# Substitutions in a helical minibinder against ribonuclease 3

The starting design was an 88-residue minibinder that lay with its first and third helices against bacterial ribonuclease 3. All structures and outcomes here were computed, and none was measured.

Target sequence: MLGPRLGHTFRDPVLLQEALTHRSFTNENPGAPDNERLALLGDAVLGLVVAERLLAAAPEEPVGVLTPRRAALVSGENLARWAAALELGGHLRLGRGEEQMGGREKESVLATALEAIVGVIYLEAGLGAARGAVALLAVW

Starting binder: SEAEKRRRRVAKQLELGYGNAEEIAAEAGGDPEAEDLLEEFLELIEALLEEIEGEEDSEEVKRLFSEYFKKMVKVKWKIKDVVNRVNQ

Computed backbone of the complex, before any changes:
Amino acid sequence: MLGPRLGHTFRDPVLLQEALTHRSFTNENPGAPDNERLALLGDAVLGLVVAERLLAAAPEEPVGVLTPRRAALVSGENLARWAAALELGGHLRLGRGEEQMGGREKESVLATALEAIVGVIYLEAGLGAARGAVALLAVW
Amino acid sequence: SEAEKRRRRVAKQLELGYGNAEEIAAEAGGDPEAEDLLEEFLELIEALLEEIEGEEDSEEVKRLFSEYFKKMVKVKWKIKDVVNRVNQ
């Protein structure tokens, strides 16, 4: 289950399913919302949480050093590692073509889904819960 | 050298990760199982840094980082499980 690994009990199964729904599924199933809007929110939350951590942990580093560090930490490559540790790929709804192309292991697909999950945690339980989830996944 | 610069960047990133794991373990109030797991976490960091020492292939470093990342996250989840058990 995703919840215990994130320190969060998901409350709205419809919202969780939306976060797990890739656009390729929606293209084949009109009316099913994809995760892109939730990922937009989650991206902003991750940026904030990572920035908070960097400011606290590296108080003497100038912004010219911190900006690329933050970018690396929230990169699709890094977020896909977080998603892989969660085995998030197995929870996704994908269209048939995306499935056949290995979408469950694809960096962009995994990163977007992880962002959407963080968005759901934020909507359900706020920034503190999102910060806690990041703390359990990030090796930084 | 590029290999040395890359290793230093990885080491700096892993320092943040260790600090985070250390903070979680501290919630167990000195529990010996949590301390043993934190040591295991540090050993994984040290093993990764040793494996990438002198490695010139950036794709191999990425592969090794991803492999060790999975192990480190699992240890951190075990630390959290200890914290939850101790604080019940």

Binder helix 1 ran past the target's R53, R69, L73 and terminal W140. Helix 3 stretched from the target's E77 and R81, across A85 and V139, to L136 and R5. Each round made its substitutions in the current lead, the best design so far, and was judged against it.

## Round 1: L14Q+F69L

Binder L14 only grazed target V139, while F69 rested against target R81, W82 and V139. Bearing L14Q+F69L, the binder was predicted to bind far less strongly. The model could not place it reliably. A smaller side chain at 69 may have left a gap, though the polar glutamine at 14 could also have been responsible.

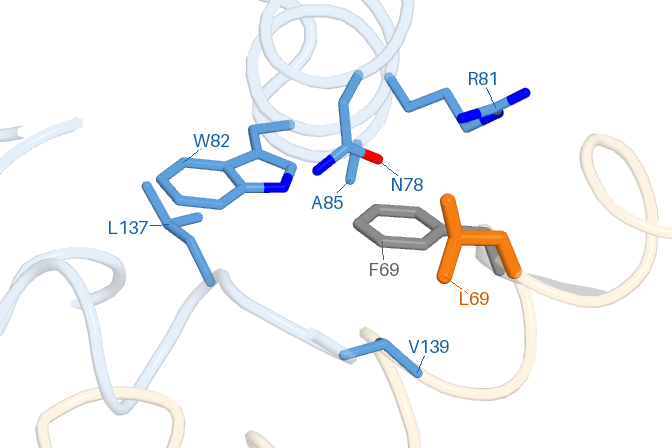
F69L overlaid on the earlier pose near target R81, W82 and V139, with the old side chain gray, the new one orange and target residues blue. These views use one predicted model apiece and draw its polar contacts as dashes; some don't hold up in repeat predictions, and the text doesn't count them.

## Round 2: L14Y+W77I

Besides the marginal L14, this round changed W77, which lay against target R5, A85 and L86 and hydrogen-bonded to the R5 backbone. The computed call on L14Y+W77I was no real difference, so the lead stayed.

The pose shifted. Y14 reached target W140, and I77 kept R5 and A85 but lost L86 and the hydrogen bond. Binder L16, I24 and K70 gained packing, while contacts from K12, Q13 and G17 disappeared. Gains and losses plausibly cancelled.

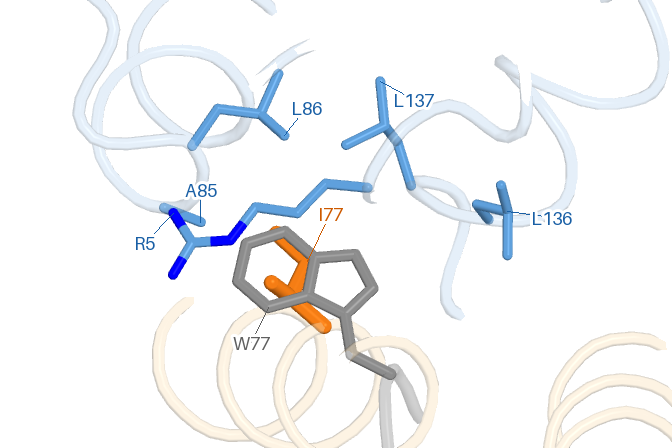
W77I beside target R5, A85 and L86.

## Round 3: L16E+K62R

Binder L16 touched target W140 and hydrogen-bonded to R53 through its own backbone, and K62 leaned on target E77. Variant L16E+K62R came out at roughly predicted parity and was not kept.

E16 formed a salt bridge with target R69 and still touched W140. R62 bridged to target E77 and E107 but sat near the positive R81. That repulsion, and the loss of the R53 hydrogen bond, may have offset the new charge pairs.

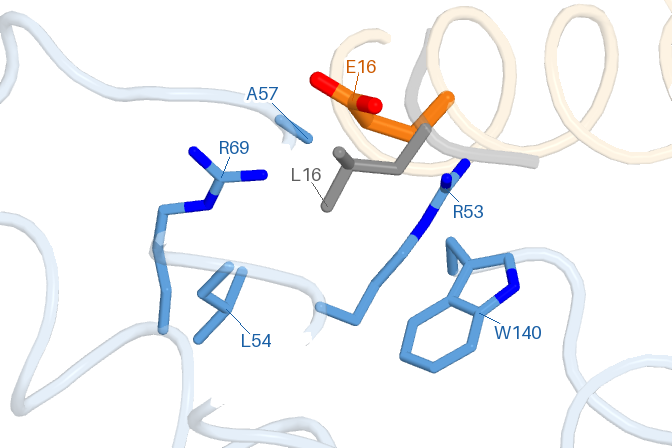
L16E among target R53, R69 and W140.

## Round 4: S66Y+W77Q

Binder S66 hydrogen-bonded to target R81, and W77 covered target R5, A85 and L86. It seemed that S66Y+W77Q left predicted affinity far lower. No dependable pose emerged. Tyrosine may have been too bulky beside R81, or glutamine too polar for the largely nonpolar patch beneath position 77.

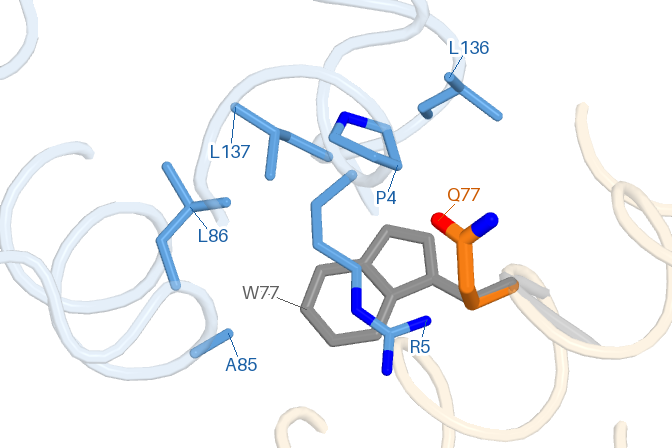
W77Q overlaid on the earlier pose near target R5, A85 and L86.

## Round 5: Q13A+K76P

Binder Q13 lay against target L73 and W140 and hydrogen-bonded to the W140 backbone. K76 bonded to the backbone of target A135 and A138 and touched L136. With Q13A+K76P in place, the modelled binder fell far short of the current lead, and its placement was uncertain. Neither new side chain could make those hydrogen bonds, and proline probably also disturbed helix 3.

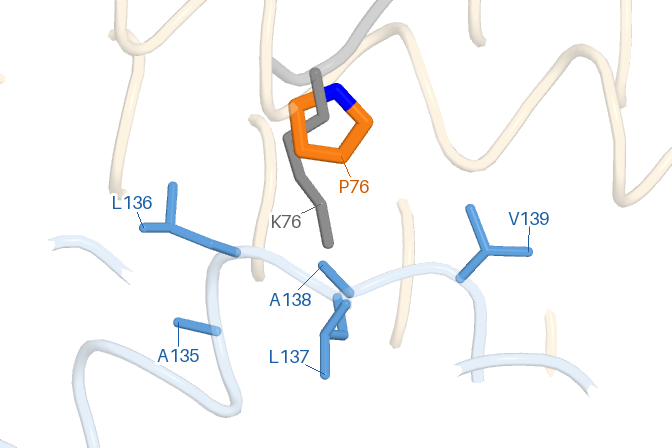
K76P next to target A135, L136 and A138.

## Round 6: L14D+K70Y

Both binder residues were peripheral, L14 brushing target V139 and K70 brushing target A84. Bearing L14D+K70Y, the binder was predicted to bind much less strongly and had no settled pose. Such faint original contacts did not explain this. One possibility was that a charge at 14 upset the binder's own packing.

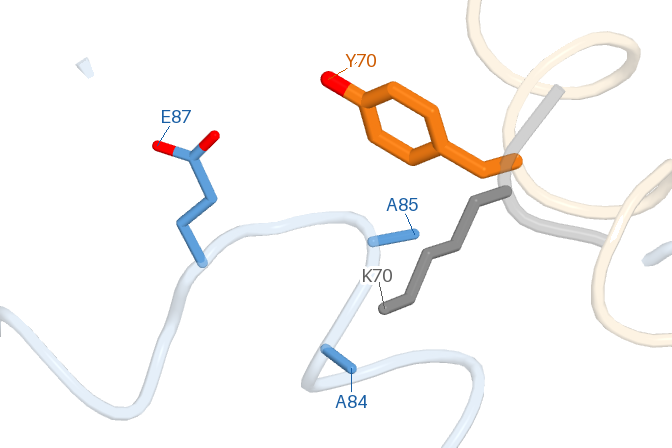
K70Y near target A84, A85 and E87.

## Round 7: E23R+K76Y

Binder E23 formed a salt bridge with target R53, and K76 held the target backbone at A135 and A138. The computed call on E23R+K76Y was far worse, with no trustworthy pose. Arginine would have put a positive charge opposite R53, and tyrosine lacked the flexible amine that suits backbone carbonyls. Either could have been enough.

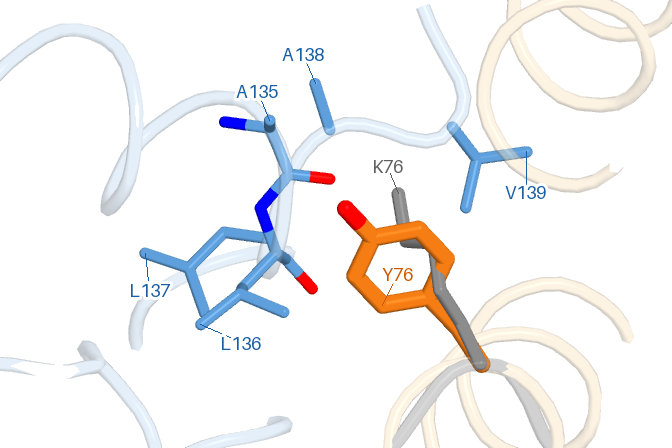
K76Y overlaid on the earlier pose near target A135, L136 and A138.

## Round 8: E23D+V73F

Binder E23 paired with target R53, and V73 sat against target A85. Variant E23D+V73F gave a large predicted affinity loss and could not be docked with confidence. Aspartate kept the charge but may have been too short to reach R53, while phenylalanine may have crowded a space that fitted valine.

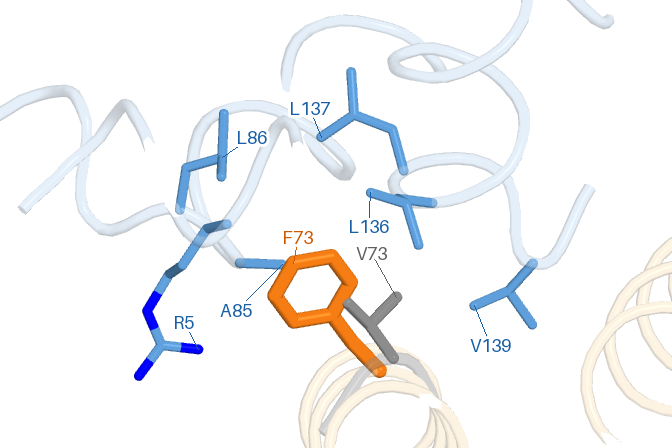
V73F among target A85, L86 and L137.

## Round 9: L16F+S66D

Binder L16 contacted target R53 and W140, and S66 hydrogen-bonded to target R81. It seemed that L16F+S66D left predicted affinity about where it was, and the starting design remained the lead.

F16 extended its packing to target L54, A57 and R69, and D66 made a salt bridge with R81. However, binder G17 lost its backbone hydrogen bond to target V139. A broader interface did not amount to a better one.

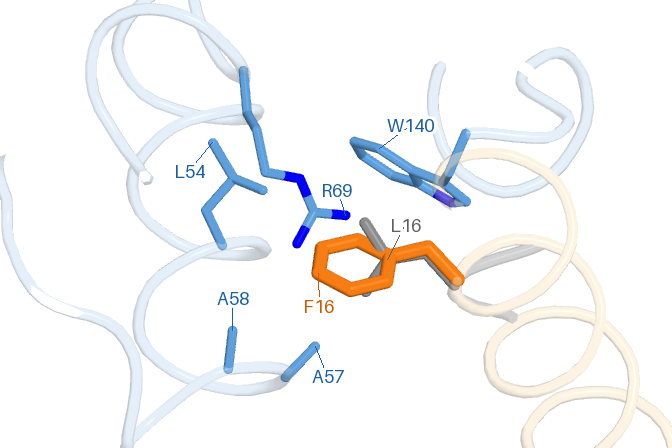
L16F among target L54, A57, R69 and W140.

## Round 10: K12F+F65E

Binder K12 formed a salt bridge with target E61 but lay against the like-charged R69. F65 rested on target R81. With K12F+F65E in place, the binder was predicted to outbind the current lead, and it became the new lead.

F12 nestled against target L54 and R69. E65 kept the R81 packing and added a salt bridge, despite the nearby target E77. Binder R6 also paired with target E77, and R9 reached A72. Removing a repulsion at 12 and complementing R81 at 65 probably outweighed the lost E61 bridge, though their shares could not be separated.

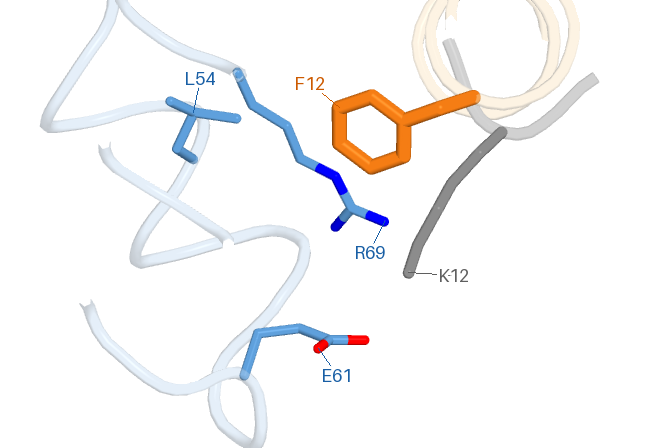
K12F beside target L54, E61 and R69.

## Round 11: L16F+W77V

In the new lead, L16 still contacted target R53 and W140. W77 covered target R5, A85 and L86 and now hydrogen-bonded to the L136 backbone. Bearing L16F+W77V, the binder was predicted to bind far less strongly.

V77 kept only R5 and A85, F16 lacked the R53 hydrogen bond, and binder F12 came away from target L54. Isoleucine at 77 had been tolerated, but alongside Y14 in a shifted pose. Valine may have been too small, or F16 may have competed with the neighboring F12.

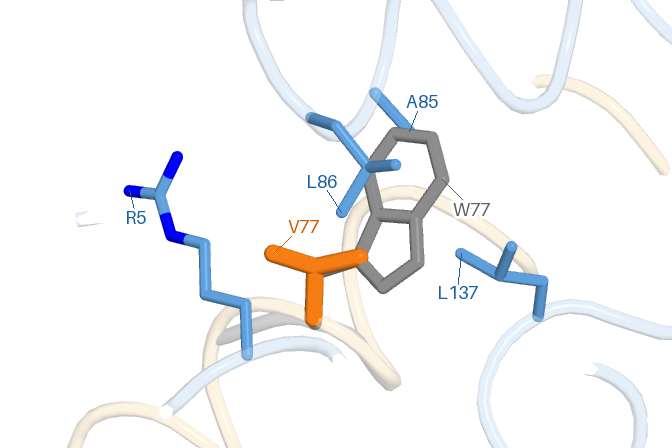
W77V near target R5, A85 and L86, with the old binder overlaid on the new pose.

## Round 12: F12K+S66E

Binder F12 lay against target L54 and R69, and S66 hydrogen-bonded to target R81. The computed call on F12K+S66E was worse.

K12 regained the bridge to target E61 but lost L54 and again faced the charge of R69. E66 touched R81 without forming a salt bridge, and binder W77 lost its hold on target A85 and L136. This was consistent with a ring suiting position 12, although the glutamate may have contributed.

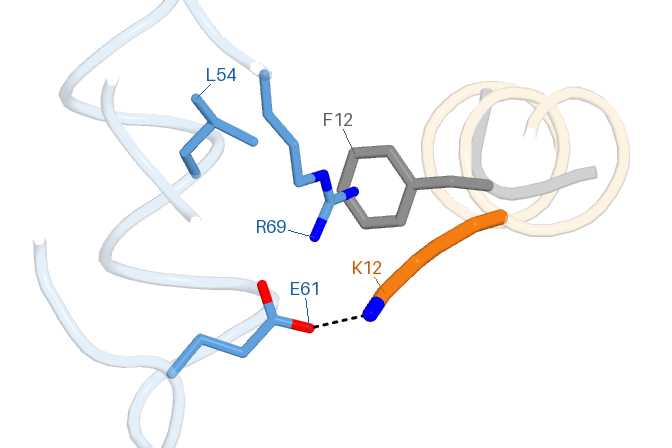
F12K beside target L54, E61 and R69.

## Round 13: S66D+F69H

Binder S66 hydrogen-bonded to target R81, and F69 lay against target R81 and V139. Variant S66D+F69H gave a predicted affinity gain and was carried forward as the lead.

D66 formed a salt bridge with R81. H69 preserved the ring's packing and added a hydrogen bond to the backbone of target L137. Histidine plausibly suited a site that offered both a surface to cover and a backbone group to satisfy. Since S66D had brought no net gain alongside L16F, neither substitution could take sole credit.

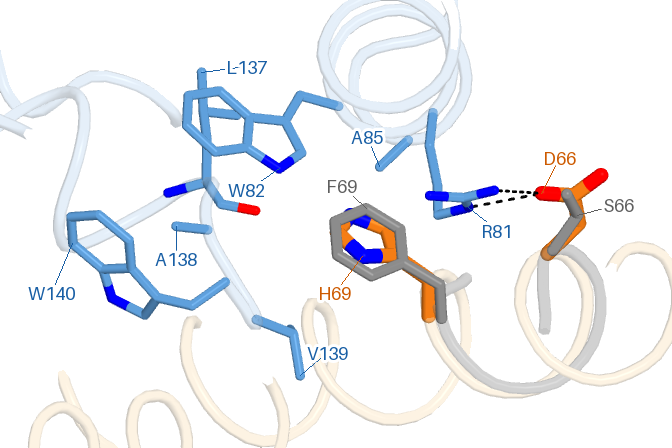
F69H and S66D near target R81, L137 and V139.

## Round 14: F12K+L16F

Binder F12 covered target L54 and R69, while L16 contacted target R53 and W140. It seemed that F12K+L16F left predicted affinity lower.

K12 bridged to target E61, and F16 took up L54 and A57. New backbone hydrogen bonds formed with target W140, but those from binder Q13 to W140 and from W77 to L136 were lost. A ring at 16 apparently did not substitute for one at 12.

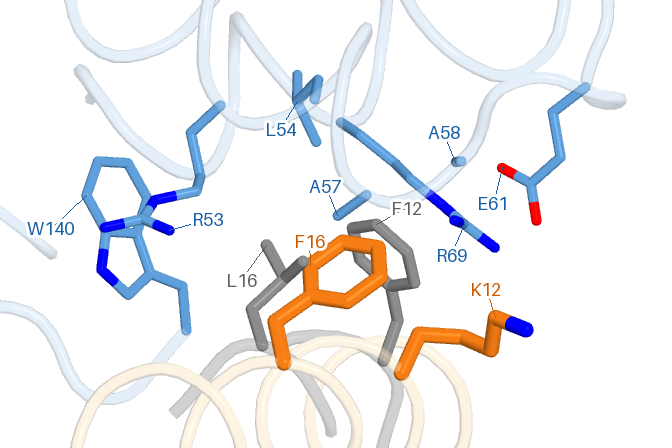
L16F and F12K among target L54, A57, E61, R69 and W140.

## Round 15: L16P+K62E

Binder L16 used its backbone to bond with target R53 and its side chain to touch W140. K62 lay against target E77, near R81, and formed a salt bridge with E107. With L16P+K62E in place, the binder was predicted to underperform the current lead by a wide margin.

P16 merely skimmed target A57, and E62 faced the like-charged E77 with no E107 bridge. A distorted helix 1 and charge repulsion were both plausible causes.

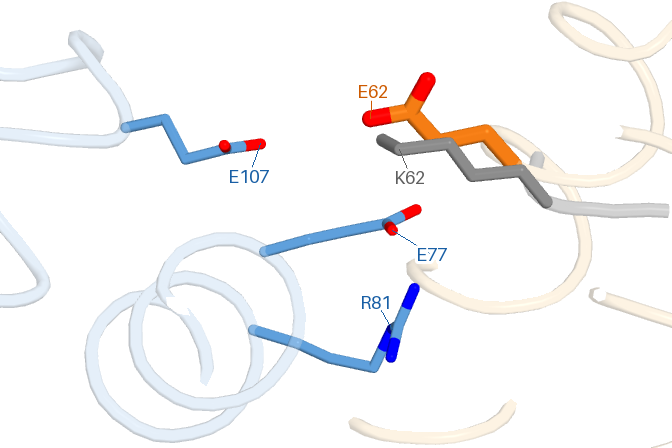
K62E near target E77, R81 and E107.

## Round 16: Q13K+D66E

Binder Q13 touched target L73 and W140 and bonded to the W140 backbone, and D66 paired with target R81. Bearing Q13K+D66E, the binder was predicted to bind less strongly.

K13 kept the packing but exchanged the W140 hydrogen bond for one to target N78, bringing its charge near R81. E66 scarcely met R81. As in round 12, the longer acid made no salt bridge, suggesting that geometry mattered as well as charge.

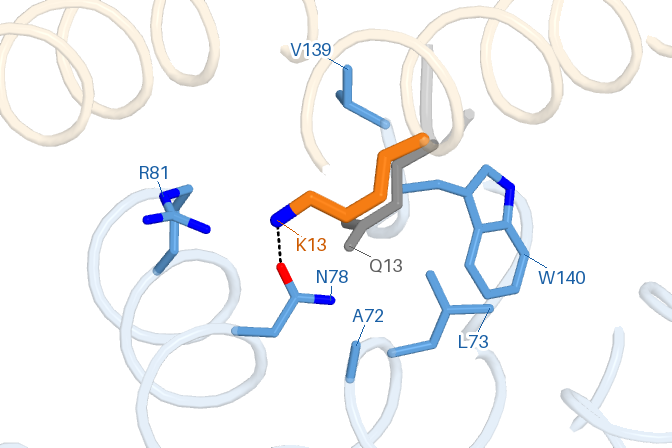
Q13K among target L73, N78, R81 and W140.

## Round 17: F12L+Q13L

Binder F12 contacted target L54 and R69, and Q13 contacted target L73 and W140. The computed call on F12L+Q13L was far worse.

L12 retained only R69 and L13 only L73, and binder W77 lost its hydrogen bond to target L136. Nonpolar character alone seemed insufficient, since leucine offered neither the breadth of the ring nor the amide of glutamine.

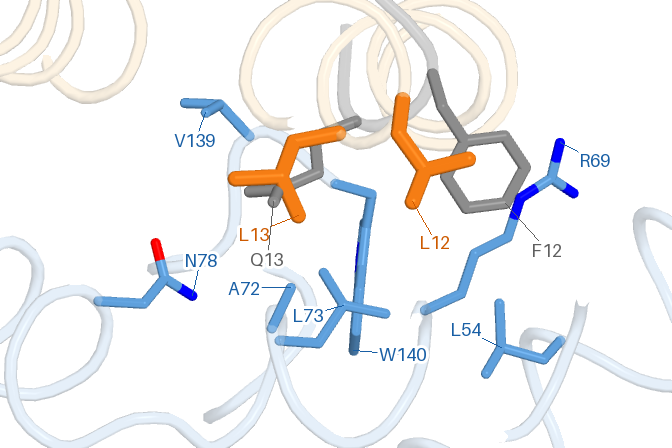
Q13L and F12L among target L54, R69, L73 and W140.

## Round 18: R6L+L14M

Binder R6 formed a salt bridge with target E77 while lying near R81, and L14 grazed target V139. Variant R6L+L14M showed a predicted affinity loss.

M14 settled against V139, but L6 found no stable partner, and the bridge from binder K62 to target E107 disappeared. The extra packing probably did not repay the lost charge pairs.

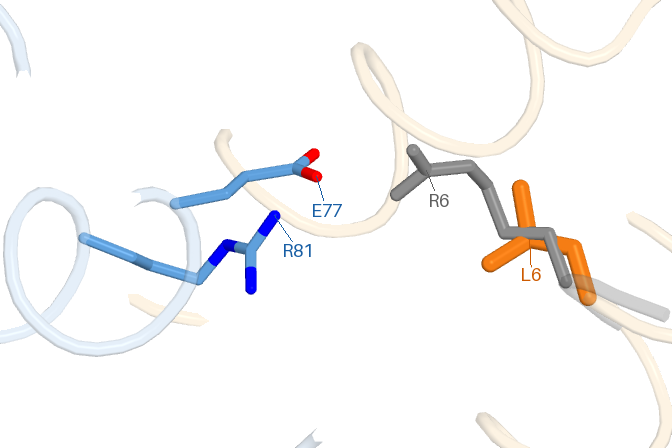
R6L near target E77 and R81.

## Round 19: N20S+D66E

Binder N20 lay against target A135 and W140, and D66 bridged to target R81. It seemed that N20S+D66E left predicted affinity far lower.

S20 kept A135 but lost W140, and E66 only brushed target R81 and A84. Binder R6 and R9 also lost their contacts with target E77 and A72. Weakening both helices' contacts at once may have loosened the whole interface.

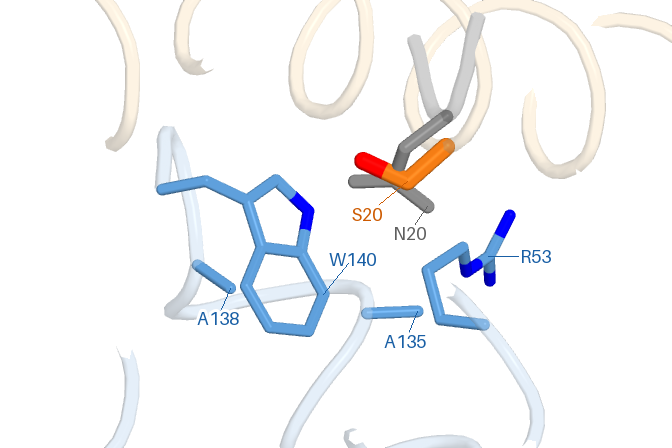
N20S near target A135, A138 and W140.

## The resulting design

The best design was the round 13 lead, carrying K12F+F65E+S66D+F69H. Its predicted binding was far better than that of the start, and its interface was modelled with confidence.

Final binder: SEAEKRRRRVAFQLELGYGNAEEIAAEAGGDPEAEDLLEEFLELIEALLEEIEGEEDSEEVKRLEDEYHKKMVKVKWKIKDVVNRVNQ

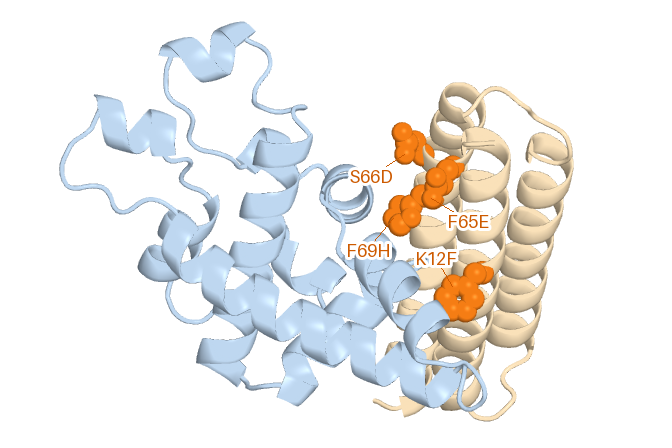
The whole final complex, with the target pale blue, the binder pale orange and the side chains that differ from the start as orange spheres.

## What this target wants from a binder

Substitutions always came in pairs, so these preferences are inferences. On binder helix 1, the predictions favored an aromatic ring at 12 against target L54 and R69, with Q13, L16 and N20 gathered around target W140. They also favored keeping R6 and E23 opposite target E77 and R53.

On helix 3, they favored surrounding target R81 with glutamate at 65, the shorter aspartate at 66 and histidine at 69, which also bonded to the target backbone. A positive side chain suited 62, near target E77 and E107. Compact V73, backbone-bonding K76 and bulky W77 held the far end around target A85, L136 and R5.

The predictions argued against proline in either helix, glutamate at 62 or 66, lysine or leucine at 12, small polar or acidic residues at 14, and giving up the hydrogen bonds of Q13 and K76. Added contacts often brought no predicted gain when established ones were lost elsewhere.